Interviewer: The target is the nickel-binding C-terminal domain-containing protein of the transcription factor NikR type, from a Planctomycetota bacterium.

Target sequence: MRDSLVDEQWQDSESEVVGVVTVVYDHEQRELSHKLTHIQHHFSQAMVSTLHVHLDEHNCLETVVLKGRSGEIKRVAEQLISAKGVKHGKLVATTTGGSLA

Starting binder, a 90-residue minibinder: SDERLREALEKLLKILRENELDPEKFSAFIARVAEESPELAAALMRVINRALEEGEDPEEVGRELAEEFEREFSENRDVLLELIEEFLNS

Co-folded model of the target and the binder:
Amino acid sequence: MRDSLVDEQWQDSESEVVGVVTVVYDHEQRELSHKLTHIQHHFSQAMVSTLHVHLDEHNCLETVVLKGRSGEIKRVAEQLISAKGVKHGKLVATTTGGSLA
Amino acid sequence: SDERLREALEKLLKILRENELDPEKFSAFIARVAEESPELAAALMRVINRALEEGEDPEEVGRELAEEFEREFSENRDVLLELIEEFLNS
């Protein structure tokens, strides 16, 4: 039942929420870095942090912490996950930790 | 203590360096940290980036990480340690 409160916040596009997007992608693909730059230019308040890990010669992991309106975060996550060369991608929805409980 | 947090961070860095990372578990871990504090998650990720980016001494980096978290995130230290240890044991 706790999950229903998180789902409700994520249905309210004006609520500020936190999402974590993780993608695994081909190191030689430049589309992802271009999308990250584009997102930073247009949604600078939404991108809190990024982490890049070089897993091996052909695989990189990128984790992005996003904060903002749920609709905007979903759009950003879809752009990253759908980027050419992405092999695995997932958005994890969460709250800002400001529970009134 | 600082020693447990430093040791936990060193183990986390080892998993990342040795390509033993499960992307789904790592993403959930970062989301748990961000749920406590988005700033804490950002700080953790920035520090990991720094530690992985260079051939720096893991022990020196771990010490610097623990000191930074103690200084800026003392209220979150115990929760962060617990979350890291849960991730390492997952």
């Amino acid at each position: 039942m706790r999950d229903s409160l998180v789902d409700e916040q994520w249905q309210d596009s004006e609520s500020e929420v936190v999402g974590v997007v993780t993608v695994v992608y081909d190191h030689e693909q430049r589309e992802l870095s271009h999308k990250l730059t584009h997102i930073q230019h247009h949604f600078s308040q939404a991108m809190v942090s990024t982490l890049h890990v070089h897993l091996d010669e052909h695989n990189c992991l990128e984790t992005v912490v996003l904060k903002g309106r749920s609709g905007e975060i979903k759009r950003v996550a879809e752009q990253l996950i759908s980027a050419k060369g992405v092999k695995h991608g997932k958005l994890v929805a969460t709250t800002t930790g400001g529970s009134l409980a | 203590s600082d020693e447990r947090l430093r040791e936990a961070l060193e183990k986390l860095l080892k998993i990342l360096r040795e390509n033993e990372l499960d992307p789904e578990k790592f993403s959930a871990f970062i989301a748990r940290v961000a749920e406590e504090s988005p700033e804490l998650a950002a700080a953790l990720m920035r520090v990991i980036n720094r530690a992985l980016e260079e051939g720096e001494d893991p022990e020196e980096v771990g010490r610097e990480l623990a000191e930074e978290f103690e200084r800026e995130f003392s209220e979150n230290r115990d929760v962060l340690l617990e979350l890291i240890e849960e991730f390492l044991n997952s």

Designer: Every structure and effect described here is a computed prediction, not a measurement.

Interviewer: The binder's A42, in helix 3, only grazes target V48 and S49. A42->H: good idea or bad idea for binding?

Designer: Neither, really. Predicted binding holds steady. The histidine rests against target V48, but that contact seems to add little, and the starting design remains the parent.

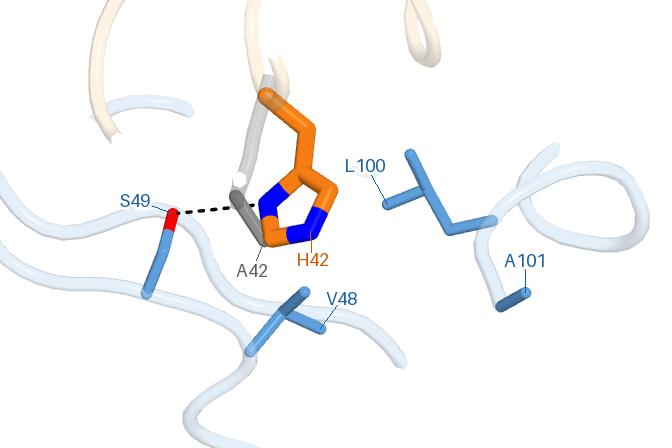
A42->H beside target V48 and S49, with the old side chain gray, the new one orange and target residues blue. Each close-up shows one of several predicted models, with close polar atoms joined by dashes; a bond that most other predictions lack is treated as absent in the text.

Interviewer: Binder E35, in helix 2, just brushes target T94 and T95. Is E35->A bad news for binding?

Designer: No, the prediction is good news, and this mutant becomes the parent. The alanine sits against target T94. The glutamate may have brought a charge close to the target without a partner to compensate for it.

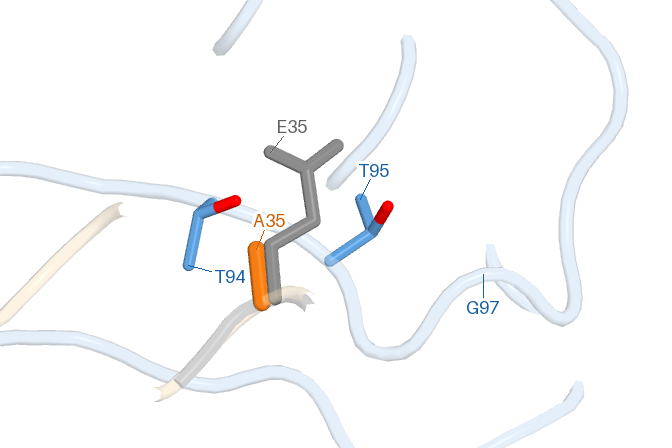
E35->A with target T94, T95 and G97.

Interviewer: Suppose someone swaps in A35->L and N49->V. A35 lies against target T94, while N49, in helix 3, touches target L51 and hydrogen-bonds to the backbone of T50. Would that be an upgrade?

Designer: No, a predicted downgrade, so the parent stays. The leucine reaches target T94 and T96, and the valine keeps L51 but cannot make the hydrogen bond. Binder L52 and E53 gain contacts with target V53 and H54, while binder P23 and I30 lose target L61 and T63. The binder may be shifting, but neither swap can be blamed individually.

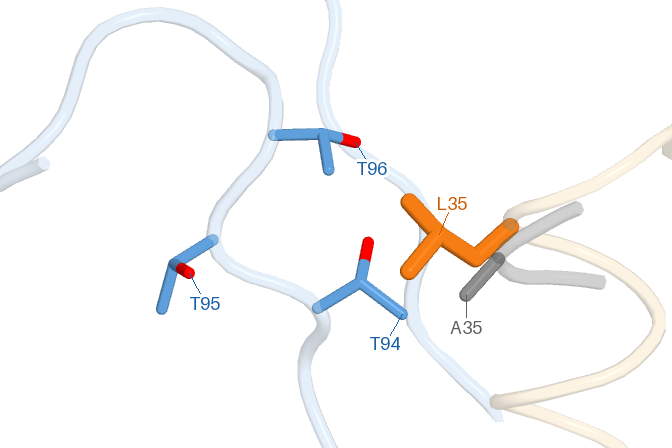
A35->L with target T94, T95 and T96.

Interviewer: Binder A34, in helix 2, is at the edge of contact with target V18, V20 and V65. Is A34->M a good idea or a bad one?

Designer: A bad idea; predicted binding drops, and the swap is discarded. Methionine does meet target V18 and V65, and a couple of contacts form elsewhere. But binder P23, S27 and I30 lose their packing against target L61, T22 and T63. The larger side chain probably props helix 2 away from the target's strands.

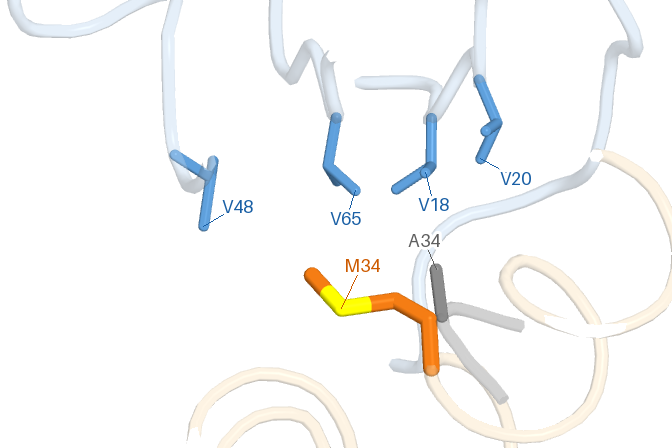
A34->M among target V18, V20, V48 and V65.

Interviewer: Binder L16, in helix 1, has no lasting contact with the target. Is L16->Y bad news?

Designer: Yes, it's bad news in the model, and the parent stands. Tyrosine only skims target L51 and V53. Binder F26 gains target T63, but binder A35 loses T94. The ring may disturb the binder's own packing for little return.

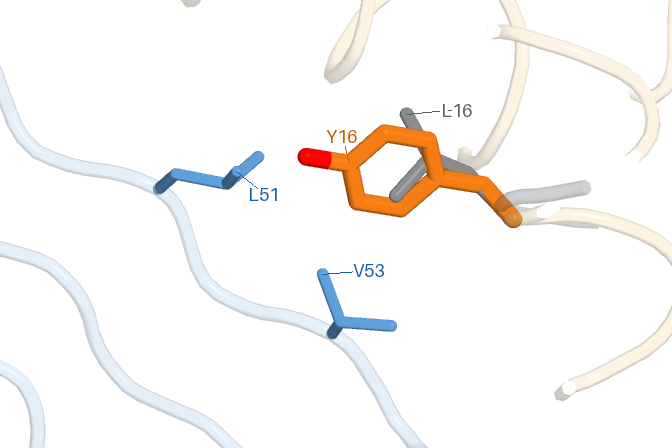
L16->Y near target L51 and V53.

Interviewer: Take E24->S with S27->R, both in helix 2. E24 has no steady partner in this parent, and S27 touches and hydrogen-bonds to target T22. Would that be an upgrade?

Designer: No, it's computed to be a downgrade, so neither is kept. S24 finds no partner either. R27 keeps the bond to target T22 and reaches K90, while binder A35 loses target T94. Putting arginine beside a lysine while removing a nearby acid could be electrostatically unfavorable, though the two effects can't be separated.

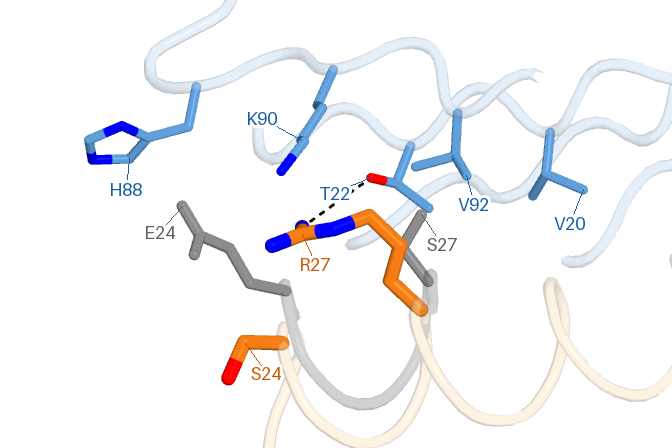
S27->R and E24->S with target T22, H88, K90 and V92.

Interviewer: What about A35->S with S74->P, good idea or bad? A35 rests on target T94, and S74, in helix 4, makes no steady target contact.

Designer: Neither. Expected binding is about the same, and the parent is unchanged. Serine still sits against target T94, and the proline stays out of the interface. A small polar group appears acceptable at 35.

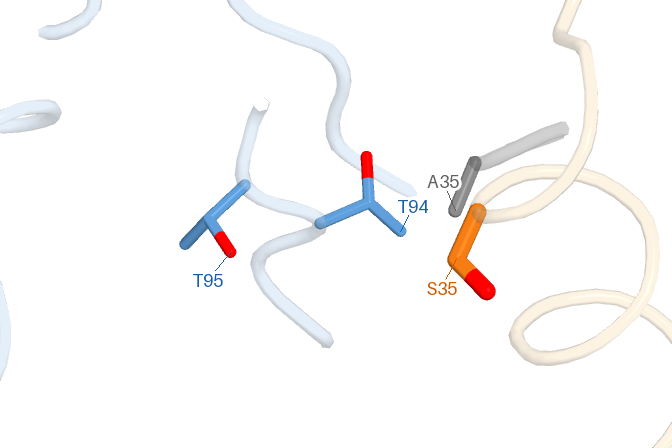
A35->S beside target T94 and T95.

Interviewer: Binder A31, in helix 2, nestles against target V20 and V92. Binder N49 still has target L51 and its bond to the T50 backbone. Is A31->S with N49->K bad news?

Designer: Yes, predicted binding weakens, and both are set aside. Serine keeps target V92 but loses V20. Lysine gives up the hydrogen bond and hardly reaches target T50 or L51, and binder A35 slips off T94. Either swap could be responsible, since each puts a more polar or charged group beside a hydrophobic patch.

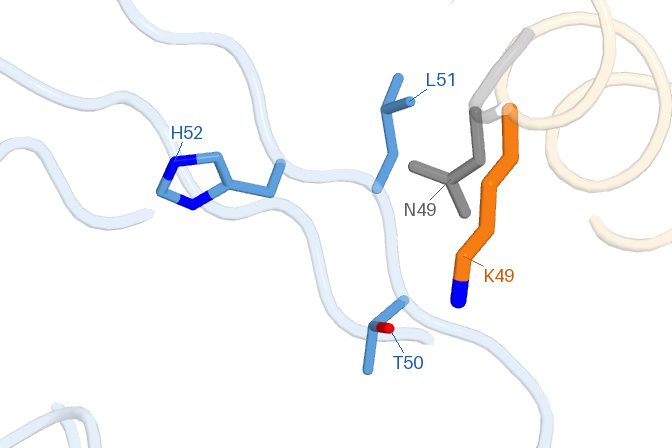
N49->K with target T50, L51 and H52.

Interviewer: Suppose the swaps are E24->R and A34->I. E24 lacks a steady contact, and A34 grazes target V18, V20 and V65. An upgrade?

Designer: No, a large predicted downgrade, and the parent stays. The model can't place this mutant on the target with confidence, so there are no contacts to interpret. Crowding at 34 and charge reversal at 24 are both plausible causes.

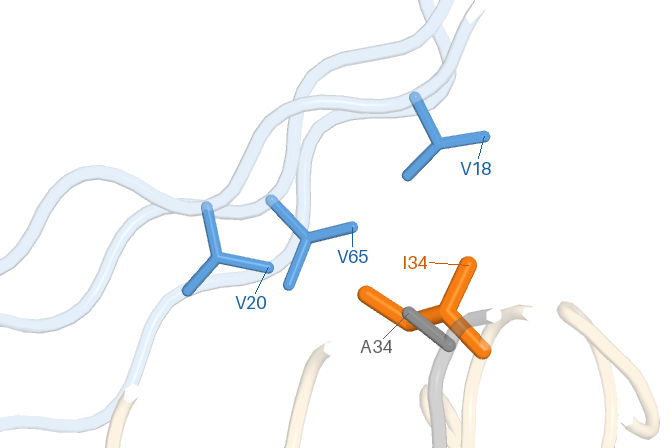
A34->I with target V18, V20 and V65.

Interviewer: Binder L21, in the loop before helix 2, leans on target L55. L21->F: good idea or bad idea?

Designer: Neither, really. Modelled binding stays about level, so leucine remains. The ring spans target V53 and L55, and binder N19 gains a hydrogen bond to the backbone of target H54. There seems to be room for a larger hydrophobic group, but the extra contacts bring no clear benefit.

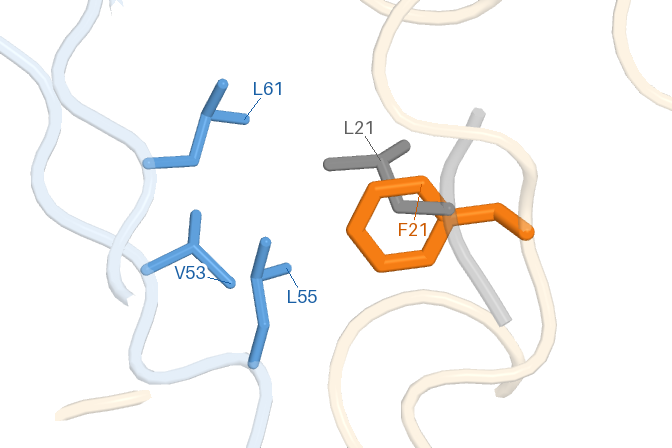
L21->F near target V53, L55 and L61.

Interviewer: Is A34->I bad news on its own, replacing the alanine that brushes those three target valines?

Designer: Yes, the prediction is worse, though less so than with E24->R included, and A34 stays. Isoleucine meets target V18 and V65, and binder L52 gains V53. However, binder I30, A31 and A35 lose target T63, V20 and T94. As with methionine, bulk here seems to unseat the neighboring residues. The comparison also suggests that E24->R adds harm in that pairing.

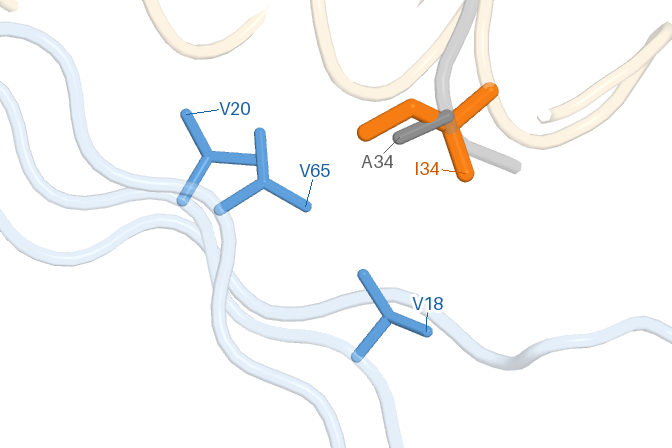
A34->I against target V18, V20 and V65.

Interviewer: Binder M45, in helix 3, spreads across target S49, T50, L51, T63 and V65. Would M45->Q be an upgrade?

Designer: Yes, a predicted upgrade, and this is the new parent. Glutamine touches less of the target, but it keeps L51 and hydrogen-bonds to S49. It is about as long as methionine, and its amide tip probably suits that serine better. One well-placed polar contact may outweigh broad hydrophobic coverage.

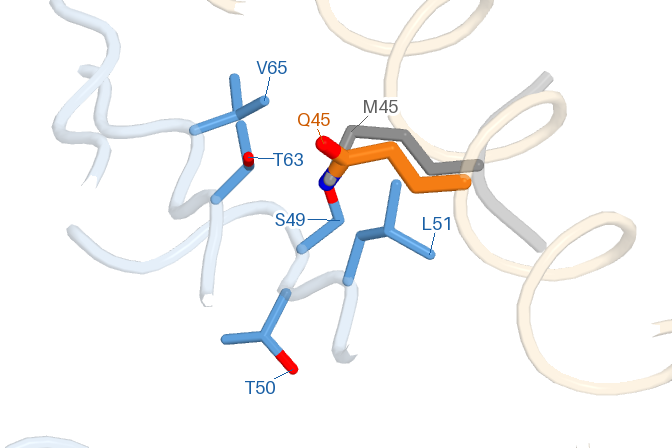
M45->Q with target S49, T50, L51, T63 and V65.

Interviewer: In helix 3, P38 touches target V18 and K67. N49 touches target L51 and, in this parent, bonds to the backbone of T50 and H52. Is P38->V with N49->W a good idea or a bad one?

Designer: A good idea; computed affinity rises, and both carry forward. Valine keeps the proline's partners and adds target V48 and V65, plausibly filling out a hydrophobic cluster. Tryptophan lies on target L51 without the backbone bonds. Binder E53 now contacts target V53 and hydrogen-bonds to the side chain and backbone of H54, while binder N19 and L21 lose their hold on L55. The credit belongs to the pair.

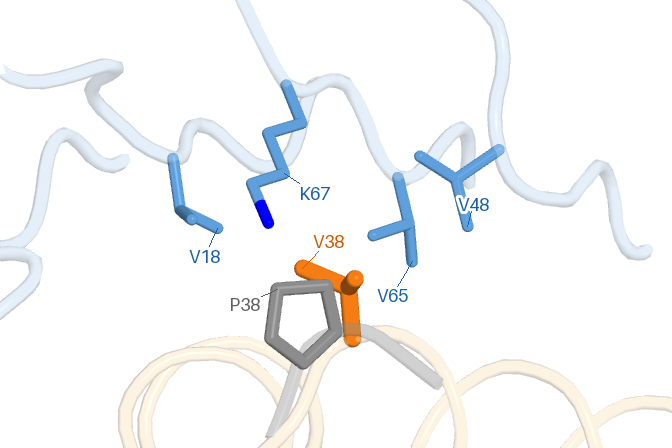
P38->V among target V18, V48, V65 and K67.

Interviewer: Binder S27 hydrogen-bonds to target T22, and L80, in helix 4, has no steady target contact. Is S27->T with L80->I bad news?

Designer: No, it's good news by prediction, and the mutant becomes the parent. Threonine preserves the bond and also fits against target V20, T22 and V92. Binder P23 gains target H88, while binder I30 loses T63. Threonine's added methyl is a likely explanation, since it suits those valines. I80 stays off the target, but it could contribute through the binder's fold.

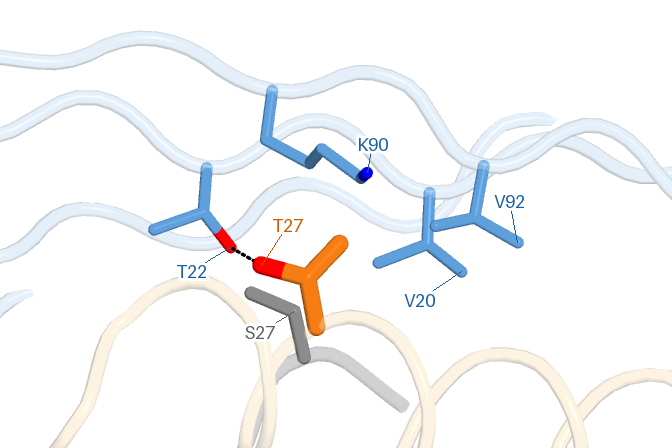
S27->T with target V20, T22, K90 and V92.

Interviewer: Suppose A35, still resting on target T94, gets the swap A35->Q. Is that an upgrade?

Designer: No, more of a wash in the model, so alanine stays. Glutamine touches and hydrogen-bonds to target T94 without a clear gain. It is close to glutamate in size, which suggests that the original E35 was a problem of charge more than bulk.

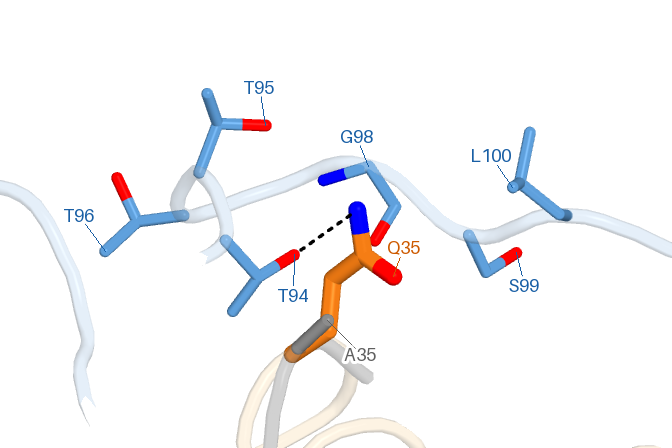
A35->Q with target T94, T95 and T96.

Interviewer: Consider L21->I, E24->D and A28->E together. L21 now only grazes target L55 and L61. In helix 2, E24 lies against target K90, and A28 skims V92. Good idea or bad idea?

Designer: A good idea; predicted binding improves, and all three are kept. Isoleucine restores packing on target L55. The shorter aspartate stays against target K90 and hydrogen-bonds to H88. E28 still only skims target V92, and binder W49 loses L51. Acids near that histidine and lysine make chemical sense, but no single swap is isolated.

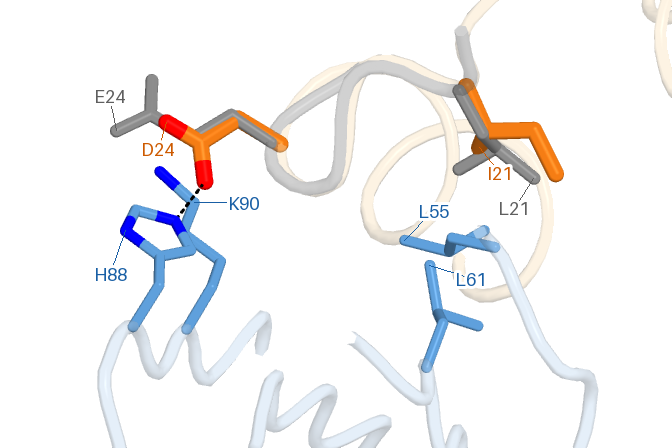
E24->D and L21->I with target L55, L61, H88 and K90.

Interviewer: Which design is the best overall?

Designer: That last mutant. It has a confidently modelled interface and is predicted to bind far better than the start. It carries L21->I, E24->D, S27->T, A28->E, E35->A, P38->V, M45->Q, N49->W and L80->I.

Final sequence: SDERLREALEKLLKILRENEIDPDKFTEFIARVAAESVELAAALQRVIWRALEEGEDPEEVGRELAEEFEREFSENRDVILELIEEFLNS

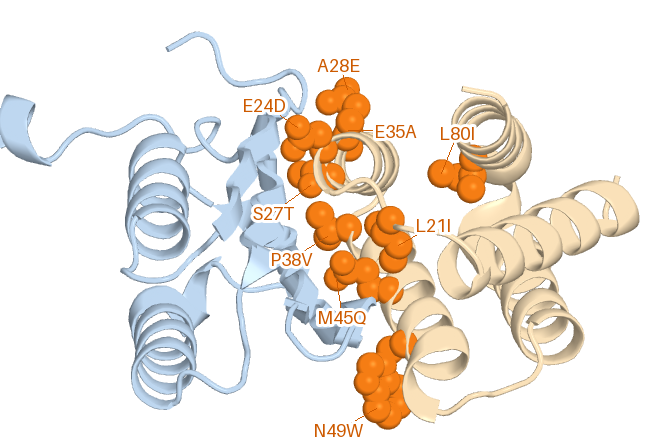
The final complex, with the target pale blue, the binder pale orange and side chains that differ from the start as orange spheres.

Interviewer: What does this target want from a binder?

Designer: The predictions favor helices 2 and 3 lying closely across its strands, with hydrophobic side chains on the hydrophobic patches. Binder F26 covers target L51, L61 and T63, and binder I30 and A31 sit on V20. Binder V38 meets target V18, V48 and V65, while binder I48, L52 and I21 meet target L51, V53 and L55 respectively.

They also favor polar groups with specific partners: binder Q45 with target S49, T27 with target T22, D24 with target H88 and K90, and E53 with target H54. Of these, only the Q45 gain comes from a lone swap. Position 35 does well with alanine, and neutral serine or glutamine looks acceptable too.

They disfavor bulk at binder position 34, glutamate at 35 and tyrosine at 16. Arginine at 24 or 27, and serine at 31 with lysine at 49, are suspect on evidence from paired swaps. Above all, the predictions argue against adding a contact at the cost of unseating its neighbors.